A glutamate near the N-terminus of bacterial aspartate carbamoyltransferase stands out in this binding site, ringed by side chains from the starting nanobody. Everything said here about structures and binding is inferred by computation, not observed.

Target sequence: MPFDLERTTHRFSRTDTGGVQTVVADDPRDSTQITLVQQHLSAEVERFRRGDFSDPARIHGTEMPGLATLRAHGGRITITYEAVPDGARATYATDDVGLRDALHHWFDAQVSDHGPHATR

Starting nanobody: QVQLVESGGGLVQAGGSLRLSCGASGTTFGFDTMGWYRQASGKQRELVASITIGGSTYYADSVKGRFTISRDNAKNTVYLQMNSLKPEDTAVYYCKASKLSFLMLYQYWGQGTQVTVSS

Predicted starting complex, target first:
């Protein structure tokens, strides 16, 4: 069940080993929205862990930066899910410099393409 | 290349009604959330109403009971029925559509349509 994307804030922050994606409900009293955010991100983290990268490339006419490498080798990236008070967080980590750089390119594309609801 | 095109704006007397439409083109997928924002002169853009692909809706307090959002998923189109219009509803209304797929967020904006409510 999808949450309302217009009432959430998405942050994509690079780290030295990968990146952190945080999604929070804009109204901290909206417990239904918070639960839906947590359920959705938990499910997507499990898709990532299984190596299920279907569909990301089909949303853009040109594949987003770094996505081909992530699709080919994403199983070597550790992703950790954590519930936070108003939403959820996914932490991506790898000791492979090439994969870290691919994650960074992917994160940078998310911020540059998506406007005010996506920040670093 | 995704494009959103709004229509249905115009001039109306207070108490009147307008229906805004926004069609999305350039895509084969449906959006997770579609919505309407408005920006009055000199003010920040604000969310008016939103609707998820599953039909769940949200309304700003200032429009509850007067505005109704709906969508036609087959046409990739969102509508805003605006009843009992007030001069305070005067603004440029913007359509927005967004999708979250495999942790990637995609957002698209329309160019806006002017709504003017005269007293």
């Amino acid at each position: 069940m999808p949450f309302d994307l217009e009432r959430t804030t998405h942050r994509f922050s690079r780290t030295d080993t990968g990146g952190v994606q945080t999604v929070v409900a804009d109204d901290p009293r909206d417990s239904t929205q918070i639960t839906l955010v947590q359920q959705h991100l938990s499910a997507e983290v499990e898709r990532f862990r299984r190596g299920d990268f279907s569909d990301p490339a089909r949303i853009h006419g040109t594949e987003m930066p770094g996505l081909a490498t992530l699709r080919a080798h994403g199983g070597r990236i550790t992703i950790t899910y954590e519930a936070v008070p108003d939403g959820a967080r996914a932490t991506y980590a790898t000791d492979d410099v090439g994969l870290r750089d691919a994650l960074h390119h992917w994160f940078d594309a998310q911020v540059s393409d998506h406007g005010p609801h996506a920040t670093r | 290349q995704v494009q959103l095109v709004e229509s249905g704006g115009g001039l109306v007397q207070a108490g009147g009604s307008l229906r805004l439409s926004c069609g999305a083109s350039g895509t084969t997928f449906g959006f997770d959330t579609m919505g309407w924002y408005r920006q009055a002169s000199g003010k920040q853009r604000e969310l008016v109403a939103s609707i998820t692909i599953g039909g769940s809706t949200y309304y700003a307090d200032s429009v509850k009971g007067r505005f109704t959002i709906s969508r036609d998923n087959a046409k990739n189109t969102v509508y805003l029925q605006m009843n009992s219009l007030k001069p305070e509803d005067t603004a440029v209304y913007y359509c927005k559509a967004s999708k979250l797929s495999f942790l990637m967020l995609y957002q698209y904006w329309g160019q806006g349509t002017q709504v003017t409510v005269s007293s």

Numbering runs sequentially along each chain, not by an antibody scheme. The glutamate is target Glu6, which forms a salt bridge with binder Lys96 and hydrogen bonds with binder Tyr37 and Ser98. Beside it, CDR3 reaches across the target's helices and strands. Each round makes swaps in the binder's parent sequence, the best design so far, and is compared with that parent.

## Round 1: Leu105Gly

CDR3 Leu105 lies against target His10 and Phe12, and its backbone hydrogen-bonds to target Gln110. With Leu105Gly, the nanobody is a far poorer predicted binder. No reliable binding mode emerges. Glycine probably leaves a hydrophobic gap and loosens the loop.

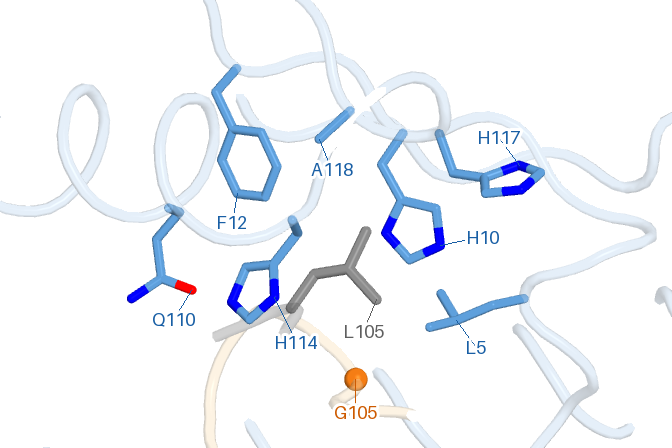
Leu105Gly near target His10, Phe12 and Gln110, with the old side chain gray, the new residue orange and target residues blue. Here and below, any dashes link polar atoms that lie close in one sampled model; a bond that most other predictions lack is treated as absent in the text.

## Round 2: Asp32Tyr, Ser98Thr, Gln107Lys

CDR1 Asp32 and CDR3 Ser98 touch target Leu5, Ser98 also bonds to Glu6, and Gln107 grazes target Asp113. The modelled interface deteriorates. Thr98 keeps serine's contacts and Lys107 stays peripheral, but Tyr32 leaves Leu5, and binder Thr33 loses its hydrogen bond to that residue's backbone. A looser hold on the N-terminal stretch may outweigh new CDR3 contacts elsewhere.

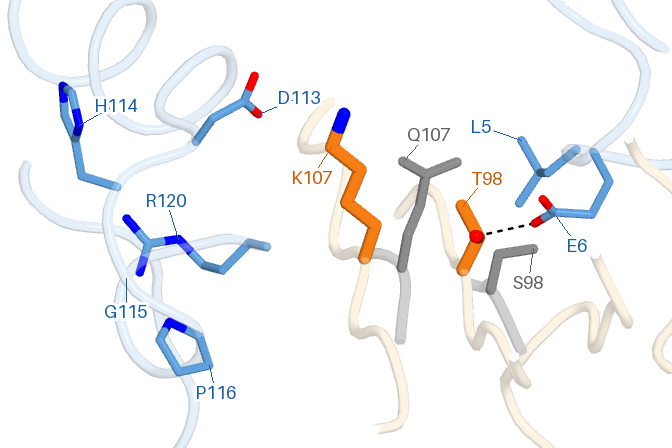
Gln107Lys and Ser98Thr with target Leu5, Glu6 and Asp113.

## Round 3: Leu103Tyr, Tyr106His

In CDR3, Leu103 contacts target Gln21, Glu44 and Tyr92, while Tyr106 hydrogen-bonds to target His60 and touches Met64. This pair gives a poorer predicted binder. Tyr103 sits among target Phe48, Phe53, Tyr92 and Trp106, but loses the backbone bond to Gln21. His106 keeps a bond to His60 and leaves Met64. The larger ring at 103 may displace the loop, though either swap could be responsible.

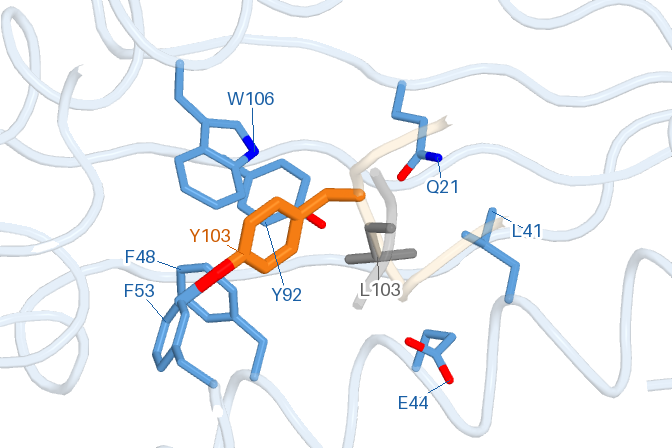
Leu103Tyr among target Gln21, Phe48, Phe53, Tyr92 and Trp106.

## Round 4: Thr33Tyr, Ser98Ile, Leu103Gln

CDR1 Thr33 bonds to the backbone of target Leu5, Ser98 bonds to Glu6, and Leu103 rests against target Tyr92. The modelled interface deteriorates sharply, leaving no trustworthy placement. Plausibly, two small hydrogen-bonding residues become too bulky while an amide enters hydrophobic surroundings, but these effects cannot be separated.

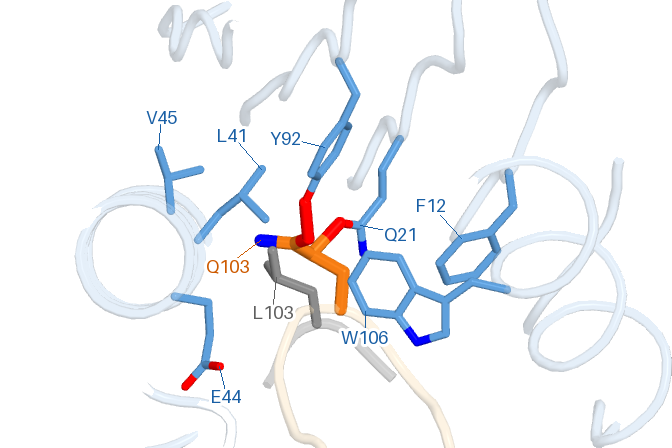
Leu103Gln with target Gln21, Glu44, Val45 and Tyr92.

## Round 5: Lys99Leu, Tyr106Phe

CDR3 Lys99 leans on target Ile59, and Tyr106 meets target His60 and Met64. The variant is a better predicted binder and becomes the parent sequence. Leu99 only brushes target Leu5 and Ile59. Phe106 gives up the His60 hydrogen bond but covers Ile59, His60 and Met64. Shedding a charge and a hydroxyl probably suits this largely nonpolar patch.

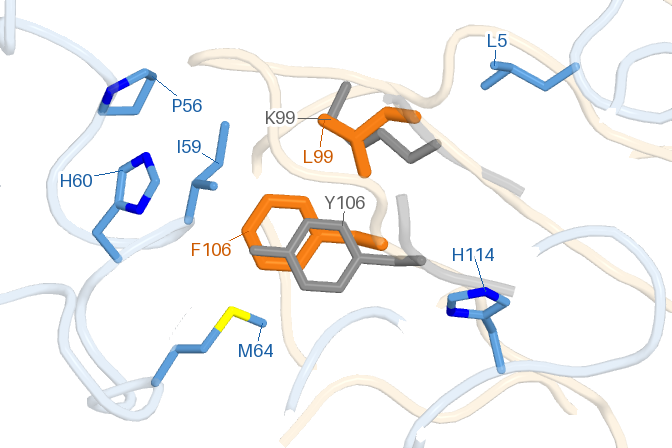
Tyr106Phe and Lys99Leu with target Leu5, Ile59, His60 and Met64.

## Round 6: Phe102His

CDR3 Phe102 sits against target Arg47, Asp52 and Phe53, its backbone bonded to Glu44. The modelled interface improves, so His102 is carried forward. Histidine retains those contacts, touches target Pro56 and adds a hydrogen bond to the backbone of Asp52. A flat ring with polar nitrogens seems to fit this mixed pocket, offering both packing and a bond.

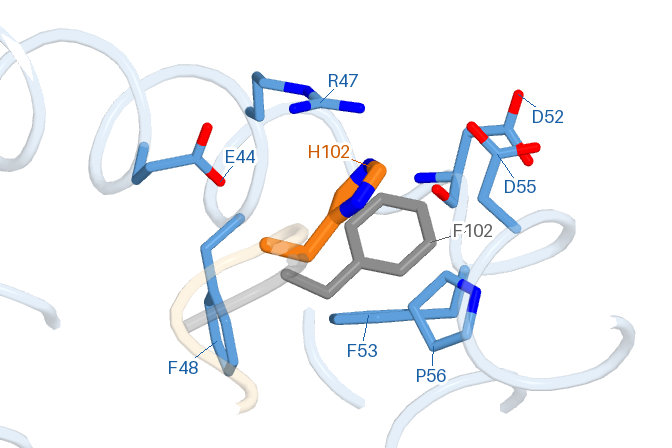
Phe102His with target Glu44, Arg47, Asp52, Phe53 and Pro56.

## Round 7: Gly30Thr, Thr52Val, Leu99Val

CDR1 Gly30 has no lasting target contact, CDR2 Thr52 touches target Asp4, and Leu99 now rests on target Ile59. Together the swaps yield a better predicted binder, and all three join the parent sequence. Val52 adds contact with target Pro2, Val99 stays on Ile59, and Thr30 remains off the interface. A methyl replacing threonine's hydroxyl may suit the proline ring, although no swap is tested alone here.

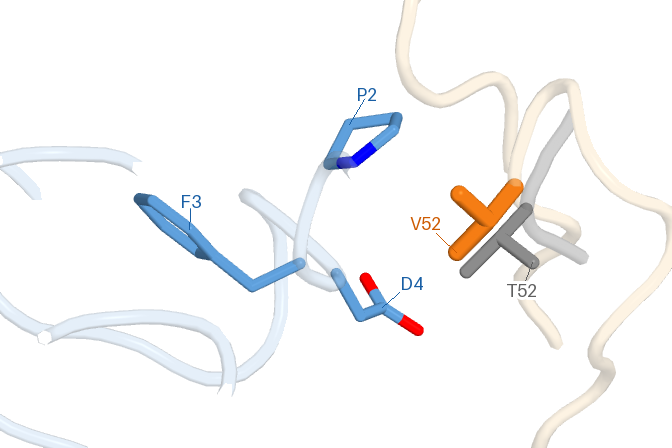
Thr52Val beside target Pro2, Phe3 and Asp4.

## Round 8: Val99Ile

Binder Val99 contacts target Ile59. With isoleucine in its place, the modelled interface is essentially unchanged, and the parent keeps valine. Ile99 meets the same partner, so the extra carbon apparently adds little.

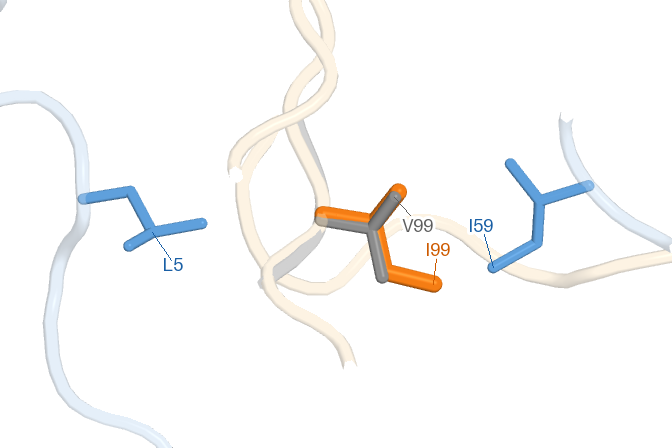
Val99Ile near target Leu5 and Ile59.

## Round 9: Val52Asn, His102Glu

Binder Val52 covers target Pro2 and Asp4, while His102 occupies the pocket by target Arg47 and Asp52. The result is a much poorer predicted binder. Asn52 bonds to the Pro2 backbone, but binder Asp32 and Ile53 lose contact with that proline. Glu102 loses the Asp52 bond and brings negative charge close to target Asp52 and Asp55. Repulsion likely contributes, despite the nearby arginine.

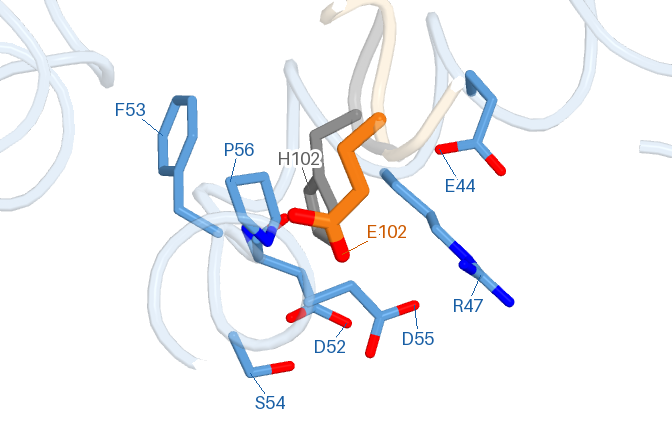
His102Glu with target Glu44, Arg47, Asp52 and Asp55.

## Round 10: Thr33Ser, Val52Thr, His102Phe

Binder Thr33 touches target Leu5 and Glu6, Val52 meets Pro2 and Asp4, and His102 bonds to the target's Asp52 backbone. Here the modelled interface deteriorates greatly. Ser33 preserves threonine's contacts, but Thr52 loses Pro2, and Phe102 gains target Phe48 while forfeiting the Asp52 bond. Weakening two separate patches at once may explain the size of the drop.

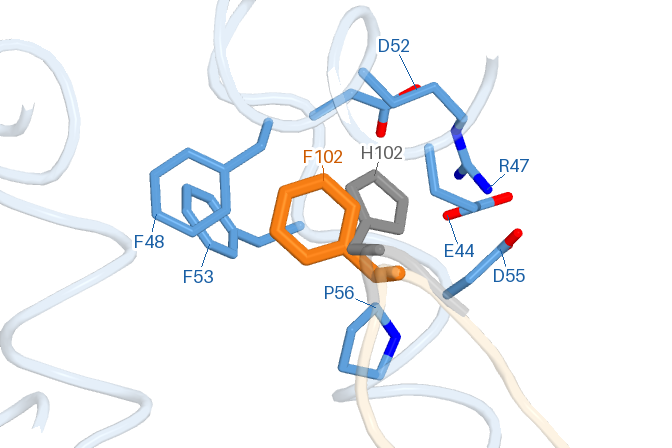
His102Phe with target Arg47, Phe48, Asp52 and Phe53.

## Round 11: Val52His, Tyr58Glu, Lys96Asn

Binder Val52 lies on target Pro2 and Asp4, CDR2 Tyr58 on target Arg7, and Lys96 pairs with Glu6. This combination is a far poorer predicted binder, with no dependable arrangement on the target. It removes the salt bridge and adds an acid near an already acidic stretch. Either could hurt, as could the bulkier His52.

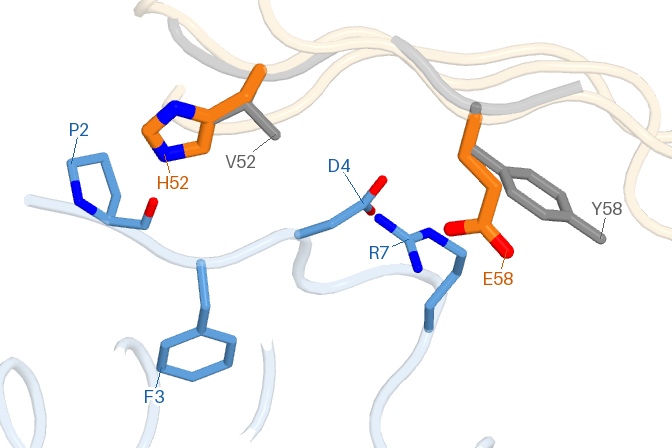
Val52His and Tyr58Glu, laid onto the parent's pose, near target Pro2, Asp4 and Arg7.

## Round 12: Val99Lys

Binder Val99 rests on target Ile59, and this swap restores the starting lysine. The modelled interface deteriorates. Lys99 still reaches Ile59, while binder Asp32 slips off target Pro2. Since valine and isoleucine fare alike, the spot probably prefers a nonpolar side chain to a flexible, charged one.

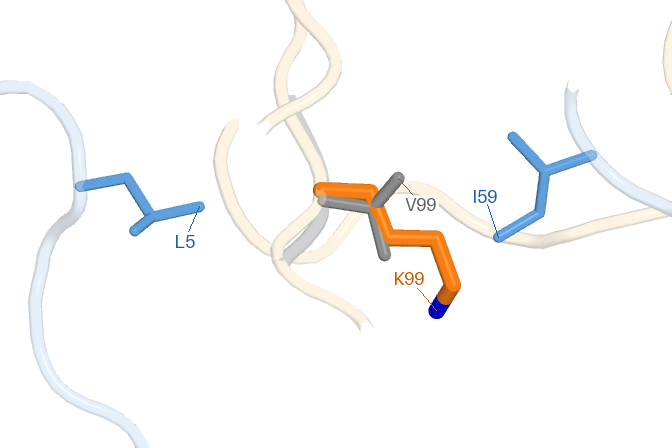
Val99Lys near target Leu5 and Ile59.

## Round 13: His102Phe, Leu103Met

Binder His102 bonds to the target's Asp52 backbone. Leu103 contacts target Val45, Phe48 and Tyr92, with backbone bonds to Gln21 and Glu44. A poorer predicted binder results. Phe102 cannot make histidine's side-chain bond, and Met103 moves toward target Leu41, losing both aromatic partners and the Glu44 bond. Given round 6, phenylalanine could account for the decline, so methionine's share is uncertain.

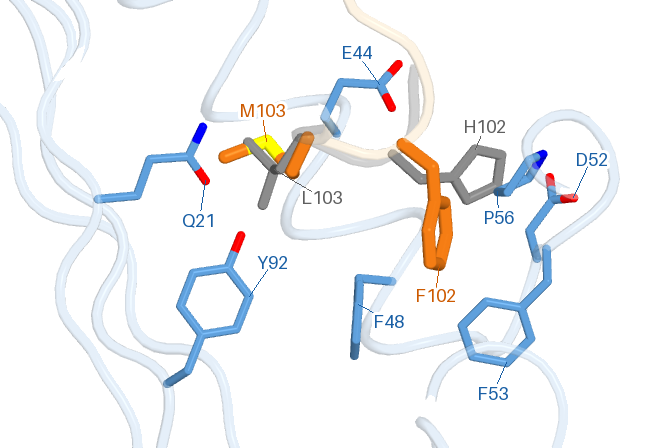
Leu103Met and His102Phe with target Gln21, Glu44, Phe48, Asp52 and Tyr92.

## Round 14: Phe29Leu, His102Met

CDR1 Phe29 touches target Ile59, and His102 sits against target Arg47, Asp52, Phe53 and Pro56. Under these swaps the modelled interface deteriorates. Leu29 keeps Ile59 and adds target Arg58. Met102 fills the pocket but lacks the Asp52 hydrogen bond, again suggesting that packing alone falls short, though Leu29 may contribute.

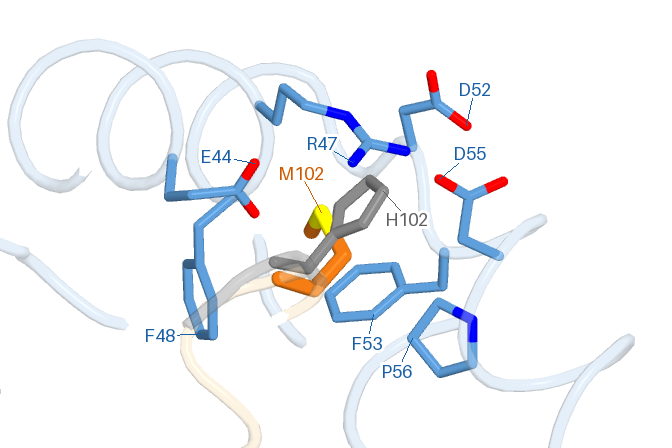
His102Met with target Arg47, Phe48, Asp52, Phe53 and Pro56.

## Round 15: Ser101Trp

CDR3 Ser101 only skims target Glu44, Arg47, Asp55, Pro56 and Ile59. Tryptophan makes the nanobody a poorer predicted binder. Its ring spreads over target Asp55, Pro56, Ile59 and Leu67, but binder Val99 loses Ile59, Asp32 loses Pro2, and framework Leu47 loses Arg7. The added bulk may shift the nanobody at the expense of established contacts.

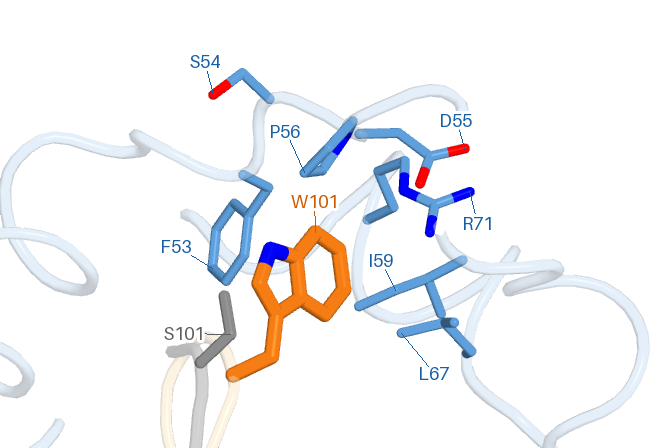
Ser101Trp with target Asp55, Pro56, Ile59 and Leu67.

## Round 16: Ser50Lys, Leu105His

CDR2 Ser50 bonds to target Asp4 and touches Glu6. Leu105 lies among target Leu5, His10 and His114, with backbone bonds to Gln110 and His114. The modelled interface deteriorates severely, and no convincing complex is found. Lysine may be too long for serine's space despite the neighbouring acids, and histidine may be too polar to replace leucine.

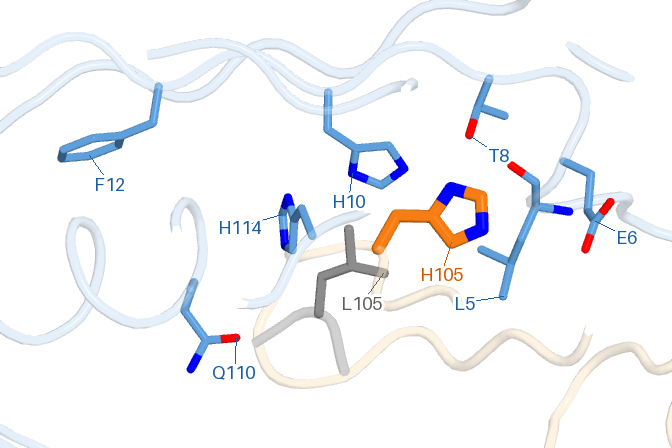
Leu105His with target Leu5, His10, Phe12, Gln110 and His114.

## What the target wants

The best design comes from round 7 and carries Gly30Thr, Thr52Val, Lys99Val, Phe102His and Tyr106Phe. It is a far better predicted binder than the start, with a confidently modelled interface.

Final nanobody: QVQLVESGGGLVQAGGSLRLSCGASGTTFTFDTMGWYRQASGKQRELVASIVIGGSTYYADSVKGRFTISRDNAKNTVYLQMNSLKPEDTAVYYCKASVLSHLMLFQYWGQGTQVTVSS

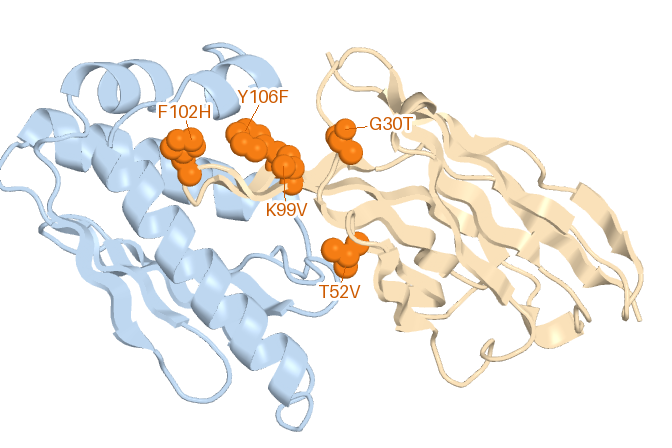
The whole final complex, with the target pale blue, the binder pale orange and side chains that differ from the start as orange spheres.

At the target's N-terminal stretch, the predictions favor keeping binder Tyr37, Lys96 and Ser98 around Glu6, small hydroxyl side chains at 33 and 50, and valine at 52 against target Pro2. These preferences rest on contacts and combined swaps, so their individual weights are uncertain.

In CDR3, single swaps give firmer support. The predictions favor valine or isoleucine at 99 against target Ile59, serine over tryptophan at 101, histidine at 102 to bond with the target's Asp52 backbone, and leucine over glycine at 105. Less directly, they favor leucine at 103 beside target Phe48 and Tyr92, and phenylalanine at 106 over target Ile59, His60 and Met64.

They disfavor lysine at 99, an acid at 102 near the target's aspartates, polar replacements for the two leucines, and bulk that gains local contacts while displacing others.